The target was the ECs1072 family phage-associated protein from Enterobacterales.

Target sequence: MEVHKLRSLFTQHAKNIAMHRKWSSEGELIPTLKAWLRAEQLLRLDMLIMQYRDSHPSAWAPMRGTNALNQLVFSRTGWTLAQINQLSFDEKLLVLHQDLAEVNIQQEVLDLPETLMASLEYAKFEQEIYRIEWPPCSEKEWDPNLSEIAQGLRKPF

Starting minibinder: SRAWEVFSSDEWYSQEFNEAVLEEVLALLKEAGKEDLSDDEKEEEFWKYLDKQLDIYWVEWFKSLQ

Every structure and binding effect described here was predicted by computer rather than measured.

The first step was E11L, at a binder loop glutamate that only grazed the target's Met19. It underperformed the start by a wide margin in silico, so the start remained the current lead. Leu11 found no steady partner, and binder Asn18 lost its hydrogen bond to target Gln12. A greasy side chain probably suited this loop position poorly.

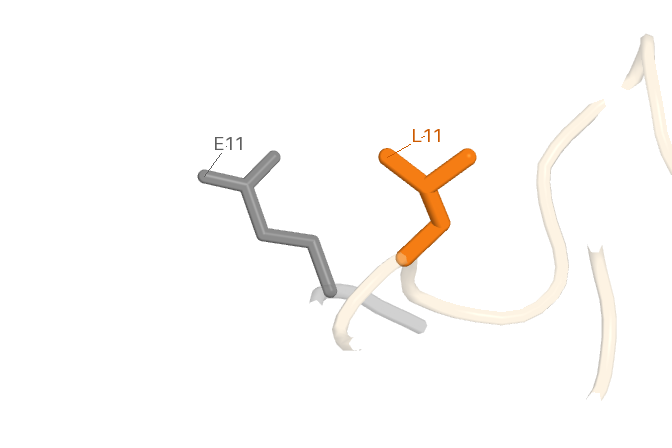
E11L, with the old binder laid onto the new pose, the old side chain gray and the new one orange; target residues, blue in close-ups, are too distant to appear here. In every panel, a dashed line is a polar contact in that particular model; a bond that most other predictions lack is treated as absent in the text.

Step 2, L50Q, replaced a leucine in the binder's third helix that rested on target Ser8. The design underperformed. Gln50 only brushed the target's Ser8 and Gln12, suggesting that nonpolar packing served better here than an amide.

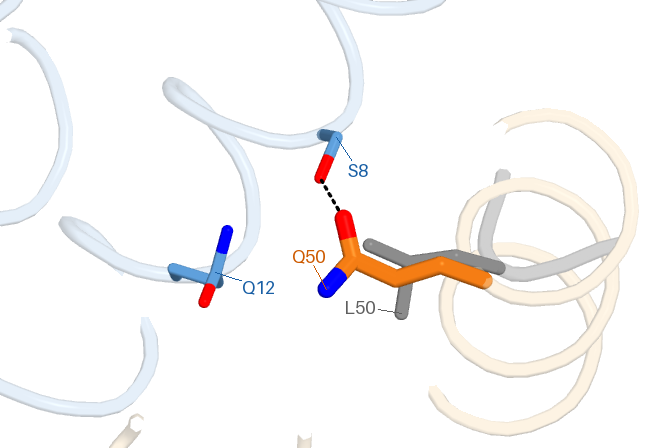
L50Q beside target Ser8 and Gln12.

E11P/N18I next changed the loop glutamate along with Asn18 in helix 2, which hydrogen-bonded to target Gln12 and the backbone of target Pro156. This pair underperformed heavily. Ile18 still touched Pro156 but could make neither bond, and Pro11 hardly reached target Lys15. Either the lost bonds or a stiffened loop could have been responsible.

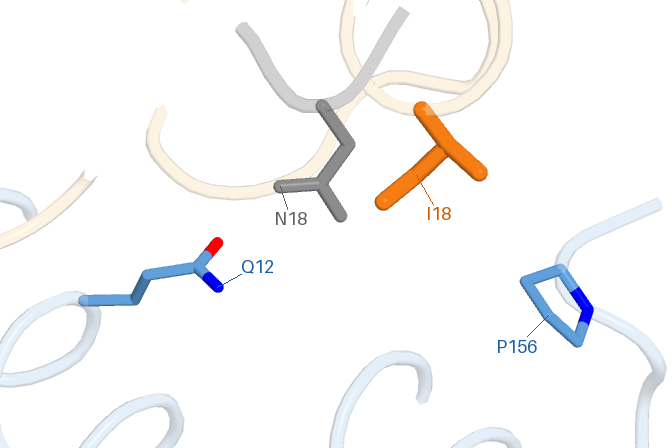
N18I with target Gln12 and Pro156.

Step 4 was W12K/Q15Y/E44R. The binder's loop residue Trp12 had lain across target Gln12, Lys15, Asn16 and Met19, its Gln15 against target Phe157, and its Glu44 near the like-charged target Glu2. The result fell far below the current lead. Tyr15 bonded to the backbone of target Lys155, but Lys12 and Arg44 made little contact. Losing the aromatic ring at position 12 was one plausible cost.

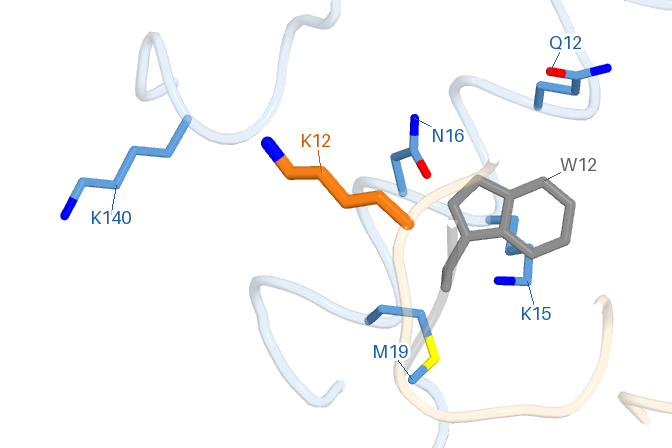
W12K among target Gln12, Lys15, Asn16, Met19 and Lys140.

In D10S/E11M/N18S, two acidic loop residues at the fringe of target Met19 changed together with the hydrogen-bonding Asn18. The design greatly underperformed in silico. It could not be placed reliably on the target, leaving no contacts to explain why.

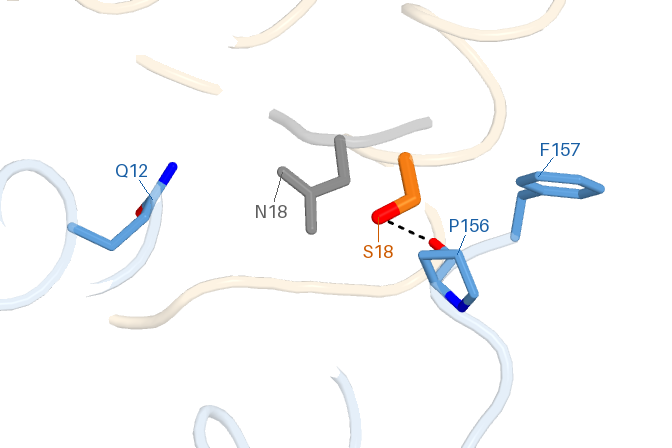
N18S near target Gln12, Pro156 and Phe157.

Step 6 brought S14N/W47Y. Binder Ser14, in helix 2, had skimmed target Gln12, Asp143 and Leu146, while Trp47, in helix 3, pressed against target Lys5, Ser8, Ile149, Ala150 and Pro156. The pair outperformed the start and became the current lead. Asn14 hydrogen-bonded to Asp143 and leaned on Leu146, Tyr47 kept Lys5 and Ala150, and binder Glu43 gained a salt bridge to Lys5. Asparagine's longer reach may have helped, though neither swap was made alone.

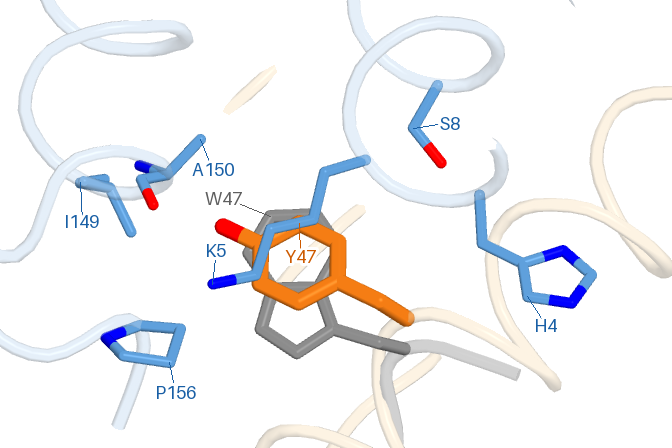
W47Y with target His4, Lys5, Ser8, Ile149, Ala150 and Pro156.

N14F/L22V/E43M then replaced that asparagine, the salt-bridging Glu43, and Leu22, a helix 2 residue lying on target Phe157. It underperformed severely, and no dependable complex emerged. Removing the partners of both target Asp143 and Lys5 may have contributed.

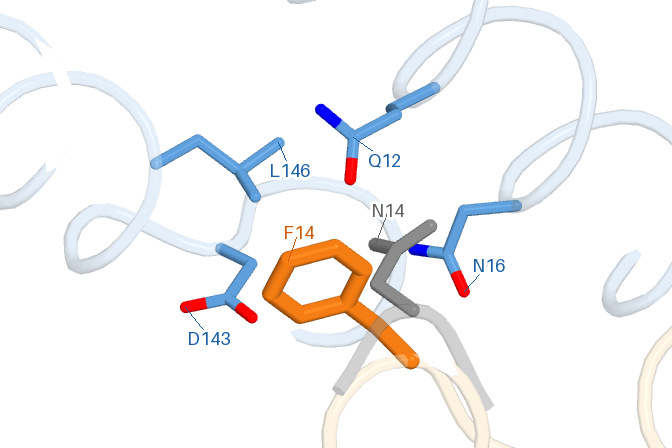
N14F with target Gln12, Asn16, Asp143 and Leu146.

Step 8, F17L, altered a helix 2 phenylalanine that scarcely met target Gln12. This single swap underperformed by a large margin, and the binder's placement became uncertain. So faint a contact did not explain the loss; perhaps the ring supported the binder's own fold.

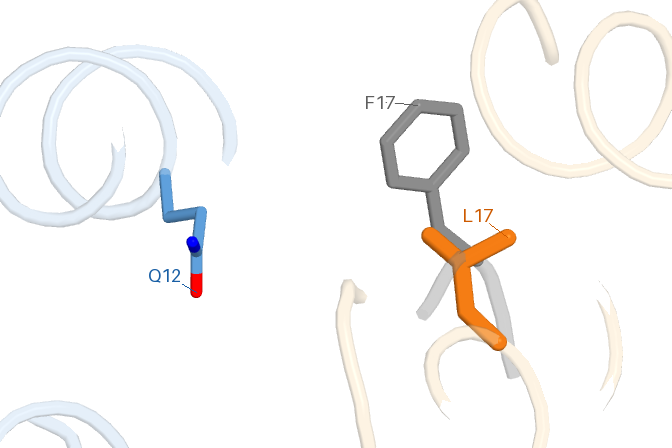
F17L beside target Gln12.

Near the end of helix 3, L65H replaced a leucine that lay against Ser24 and Gly27 of a target loop. It underperformed in silico. His65 touched target Glu26 instead, and binder Gln66 lost its bond to the Gly27 backbone, so leucine probably seated the helix tip better.

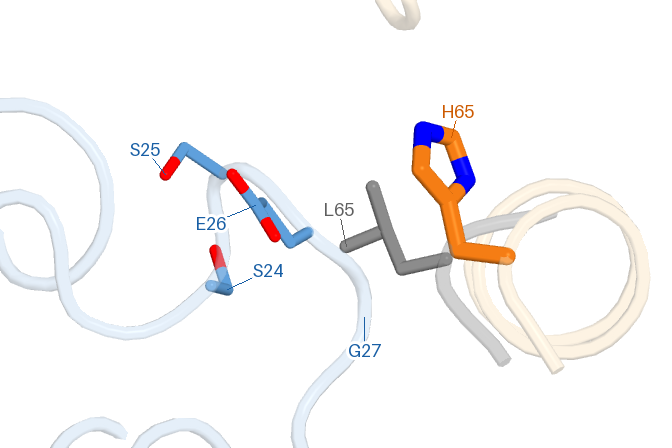
L65H along target Ser24, Ser25, Glu26 and Gly27.

Step 10 was W12Y/N14A. In the current lead, Trp12 covered target Lys15 and Met19, and Asn14 bonded to target Asp143. The design performed about level with the lead and was not kept. Tyr12 preserved the packing, while Ala14 retained target Leu146 but lost the bond. The swaps could have been neutral or could have cancelled out.

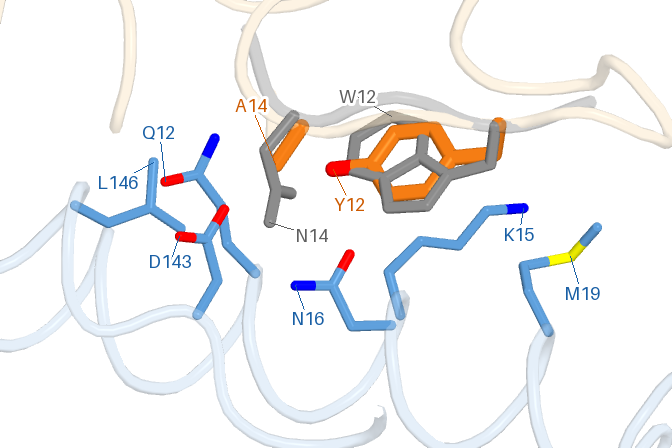
W12Y/N14A with target Gln12, Lys15, Asn16, Met19, Asp143 and Leu146.

L22V/D39L/L65K changed the leucines facing target Phe157 and the Ser24 loop, plus Asp39 in helix 3, which grazed target Lys155 and Phe157. A steep underperformance followed. Val22 still reached Phe157 and Lys65 kept target Gly27, but Leu39 had no stable partner. Binder Glu43 switched its salt bridge from target Lys5 to Lys155, hinting at an unhelpful rearrangement.

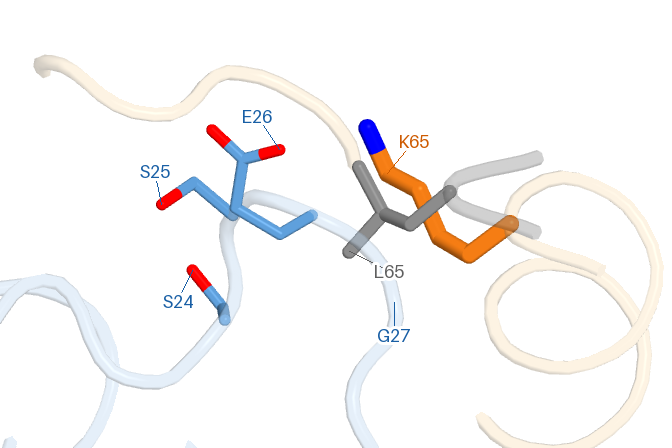
L65K along target Ser24, Ser25, Glu26 and Gly27.

Step 12, N18Y, enlarged a binder residue that hydrogen-bonded to target Gln12. It roughly matched the current lead in silico, and Asn18 stayed. Tyr18 kept the bond and added packing against target Leu146, Ile149 and Pro156, but binder Asn14 lost its bond to target Asp143, possibly offsetting the gain.

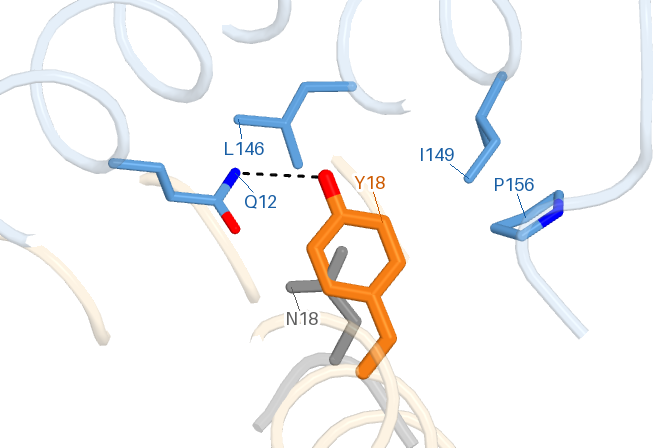
N18Y among target Gln12, Leu146, Ile149 and Pro156.

W12Y was then made alone, again replacing the ring over target Lys15 and Met19. It outperformed the current lead and took its place. Tyr12 held both contacts and added a hydrogen bond to target Gln12, a likely source of the gain. Because the same swap had only broken even alongside N14A, Asn14 appeared to be worth more than alanine.

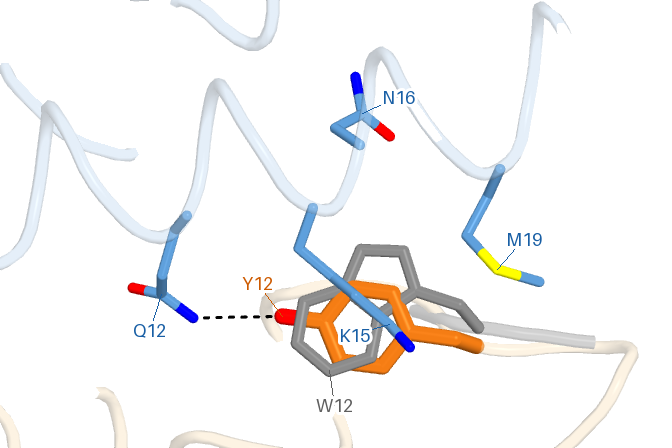
W12Y with target Gln12, Lys15, Asn16 and Met19.

Step 14, Y47F/D51N/W61L, ran along helix 3. Tyr47 had bonded to the backbone of target Ala150, Asp51 had formed a salt bridge with target Arg7, and Trp61 had covered target Lys15, Ala18, Met19 and Ser24. The trio underperformed drastically and yielded no trustworthy binding geometry. A hydroxyl, a charge and a large ring vanished together, so their costs could not be separated.

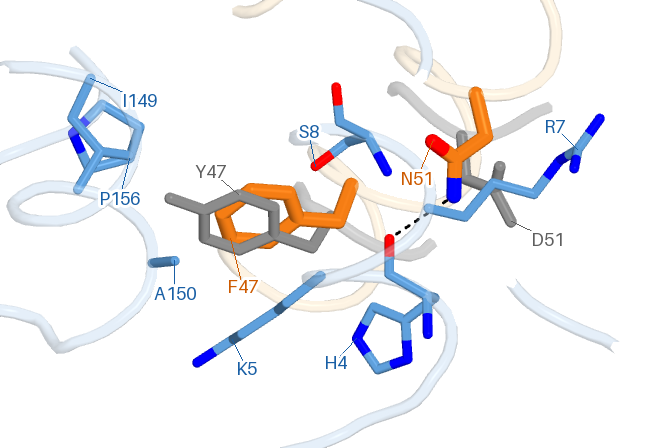
Y47F/D51N with target residues including His4, Lys5, Arg7 and Ala150.

The next step isolated D51N, at the aspartate that touched target His4 and paired with Arg7. It too strongly underperformed in silico. Asn51 still lay against Arg7 and bonded to the target backbone at His4 and Ser8, but the salt bridge was gone. Since the two side chains are nearly the same shape, charge was probably what mattered.

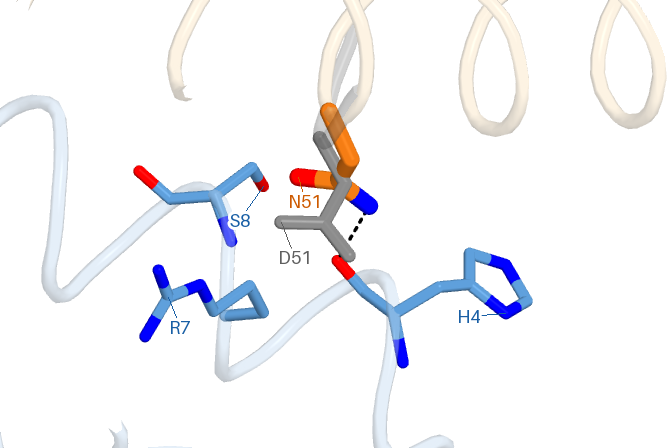
D51N with target His4, Arg7 and Ser8.

Step 16 was K42G/L54I/F62H, all in helix 3. Lys42 had rested on target Phe157, Leu54 on target Ser8, Thr11 and Gln12, and Phe62 on target Gly27, Thr32 and Leu116. The design fell far short of the current lead, with no credible docked arrangement. Glycine and branched isoleucine may have weakened the helix, and histidine offered a less hydrophobic ring.

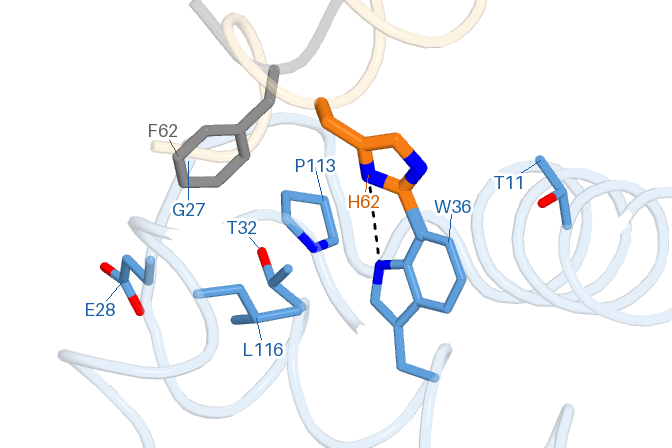
F62H with target residues including Gly27, Thr32, Trp36 and Leu116.

Q66R changed the binder's terminal residue, which hydrogen-bonded to the backbone of target Gly27. The swap underperformed. Arg66 made only glancing contact with target Gly27 and Leu29, so the lost bond had probably helped tether this end.

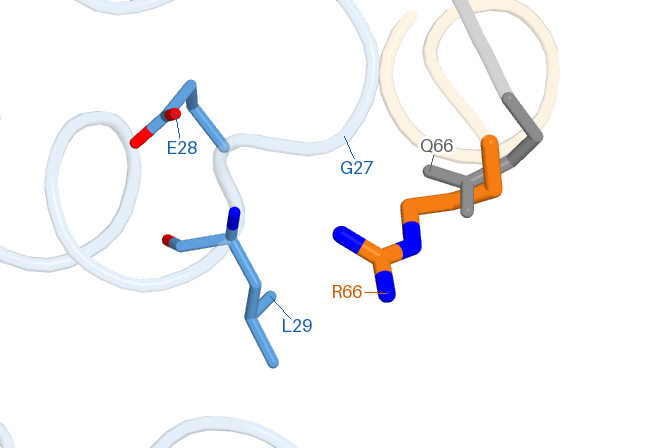
Q66R near target Gly27, Glu28 and Leu29.

Step 18 was F7Y/Y47E. Phe7, in helix 1, held target Lys15 through packing and a backbone hydrogen bond, while Tyr47 sat against target Lys5 and Ala150. In silico, the pair underperformed by a long way. Tyr7 kept the old contacts, whereas Glu47 gave up Ala150 and formed a salt bridge with Lys5, which binder Glu43 lost. That made position 47 the likelier cause, though it was not isolated.

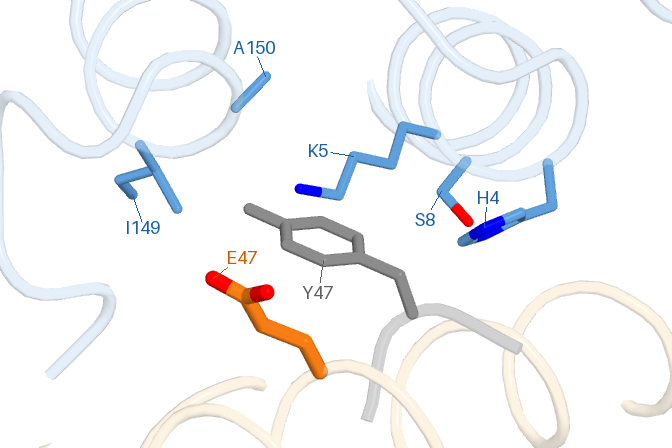
Y47E with target His4, Lys5, Ser8, Ile149 and Ala150.

K48Q/V59D/F62Y changed helix 3 where Lys48 touched target His4, Val59 touched target Thr115, and Phe62 met target Gly27, Thr32 and Leu116. It outperformed the current lead, and all three swaps were kept. Gln48 stayed on His4, Tyr62 added Thr115 to the old ring's contacts, and Asp59 hydrogen-bonded to Thr115 and the target backbone at Glu114 and Thr115. Those bonds may have outweighed repulsion from Glu114, but no single swap could be credited.

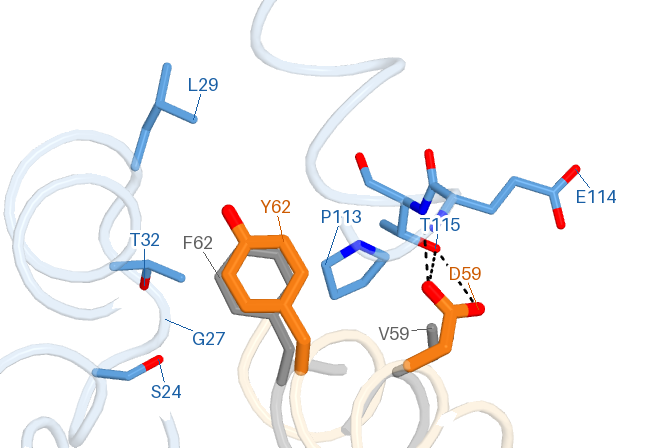
V59D/F62Y with target residues including Gly27, Thr32, Glu114 and Thr115.

That design, carrying W12Y/S14N/W47Y/K48Q/V59D/F62Y, was the best overall and far outperformed the start in silico, with a confidently predicted interface.

Final sequence: SRAWEVFSSDEYYNQEFNEAVLEEVLALLKEAGKEDLSDDEKEEEFYQYLDKQLDIYWDEWYKSLQ

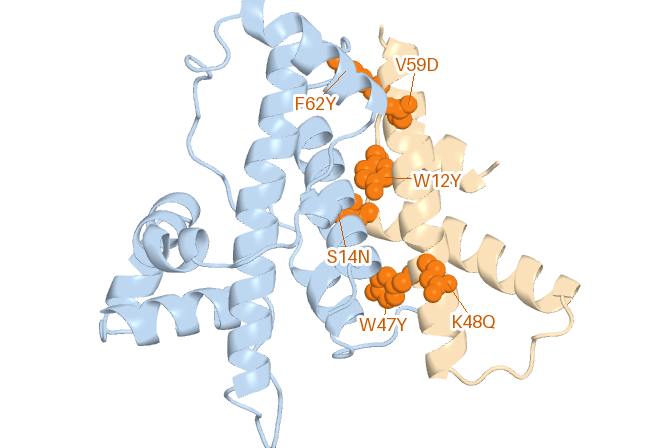
The final complex, with the target pale blue, the binder pale orange and the side chains that differ from the start as orange spheres.

The predictions favored a binder whose third helix carried most of the interface. It offered Asp51 and Asp55 to target Arg7, Leu50 and Leu54 to the surface around target Ser8, and an aromatic ring at 47 to target Lys5 and Ala150. Binder Trp58, Trp61 and Tyr62 supplied broad packing, and Asp59 bonded around target Thr115, although positions 55 and 58 were never varied. At the tip, Leu65 and Gln66 were preferred against the target's Gly27 loop. Elsewhere, the modelled interface favored tyrosine at binder position 12, asparagine at 14 facing target Asp143, and a side chain at 18 able to hydrogen-bond to target Gln12.

The clearest things to avoid in the binder were neutralizing Asp51, making Leu50 or Leu65 polar, and trading Gln66 for arginine. The predictions also disfavored leucine in place of binder Glu11 or Phe17, so a residue with little target contact was not necessarily free to change.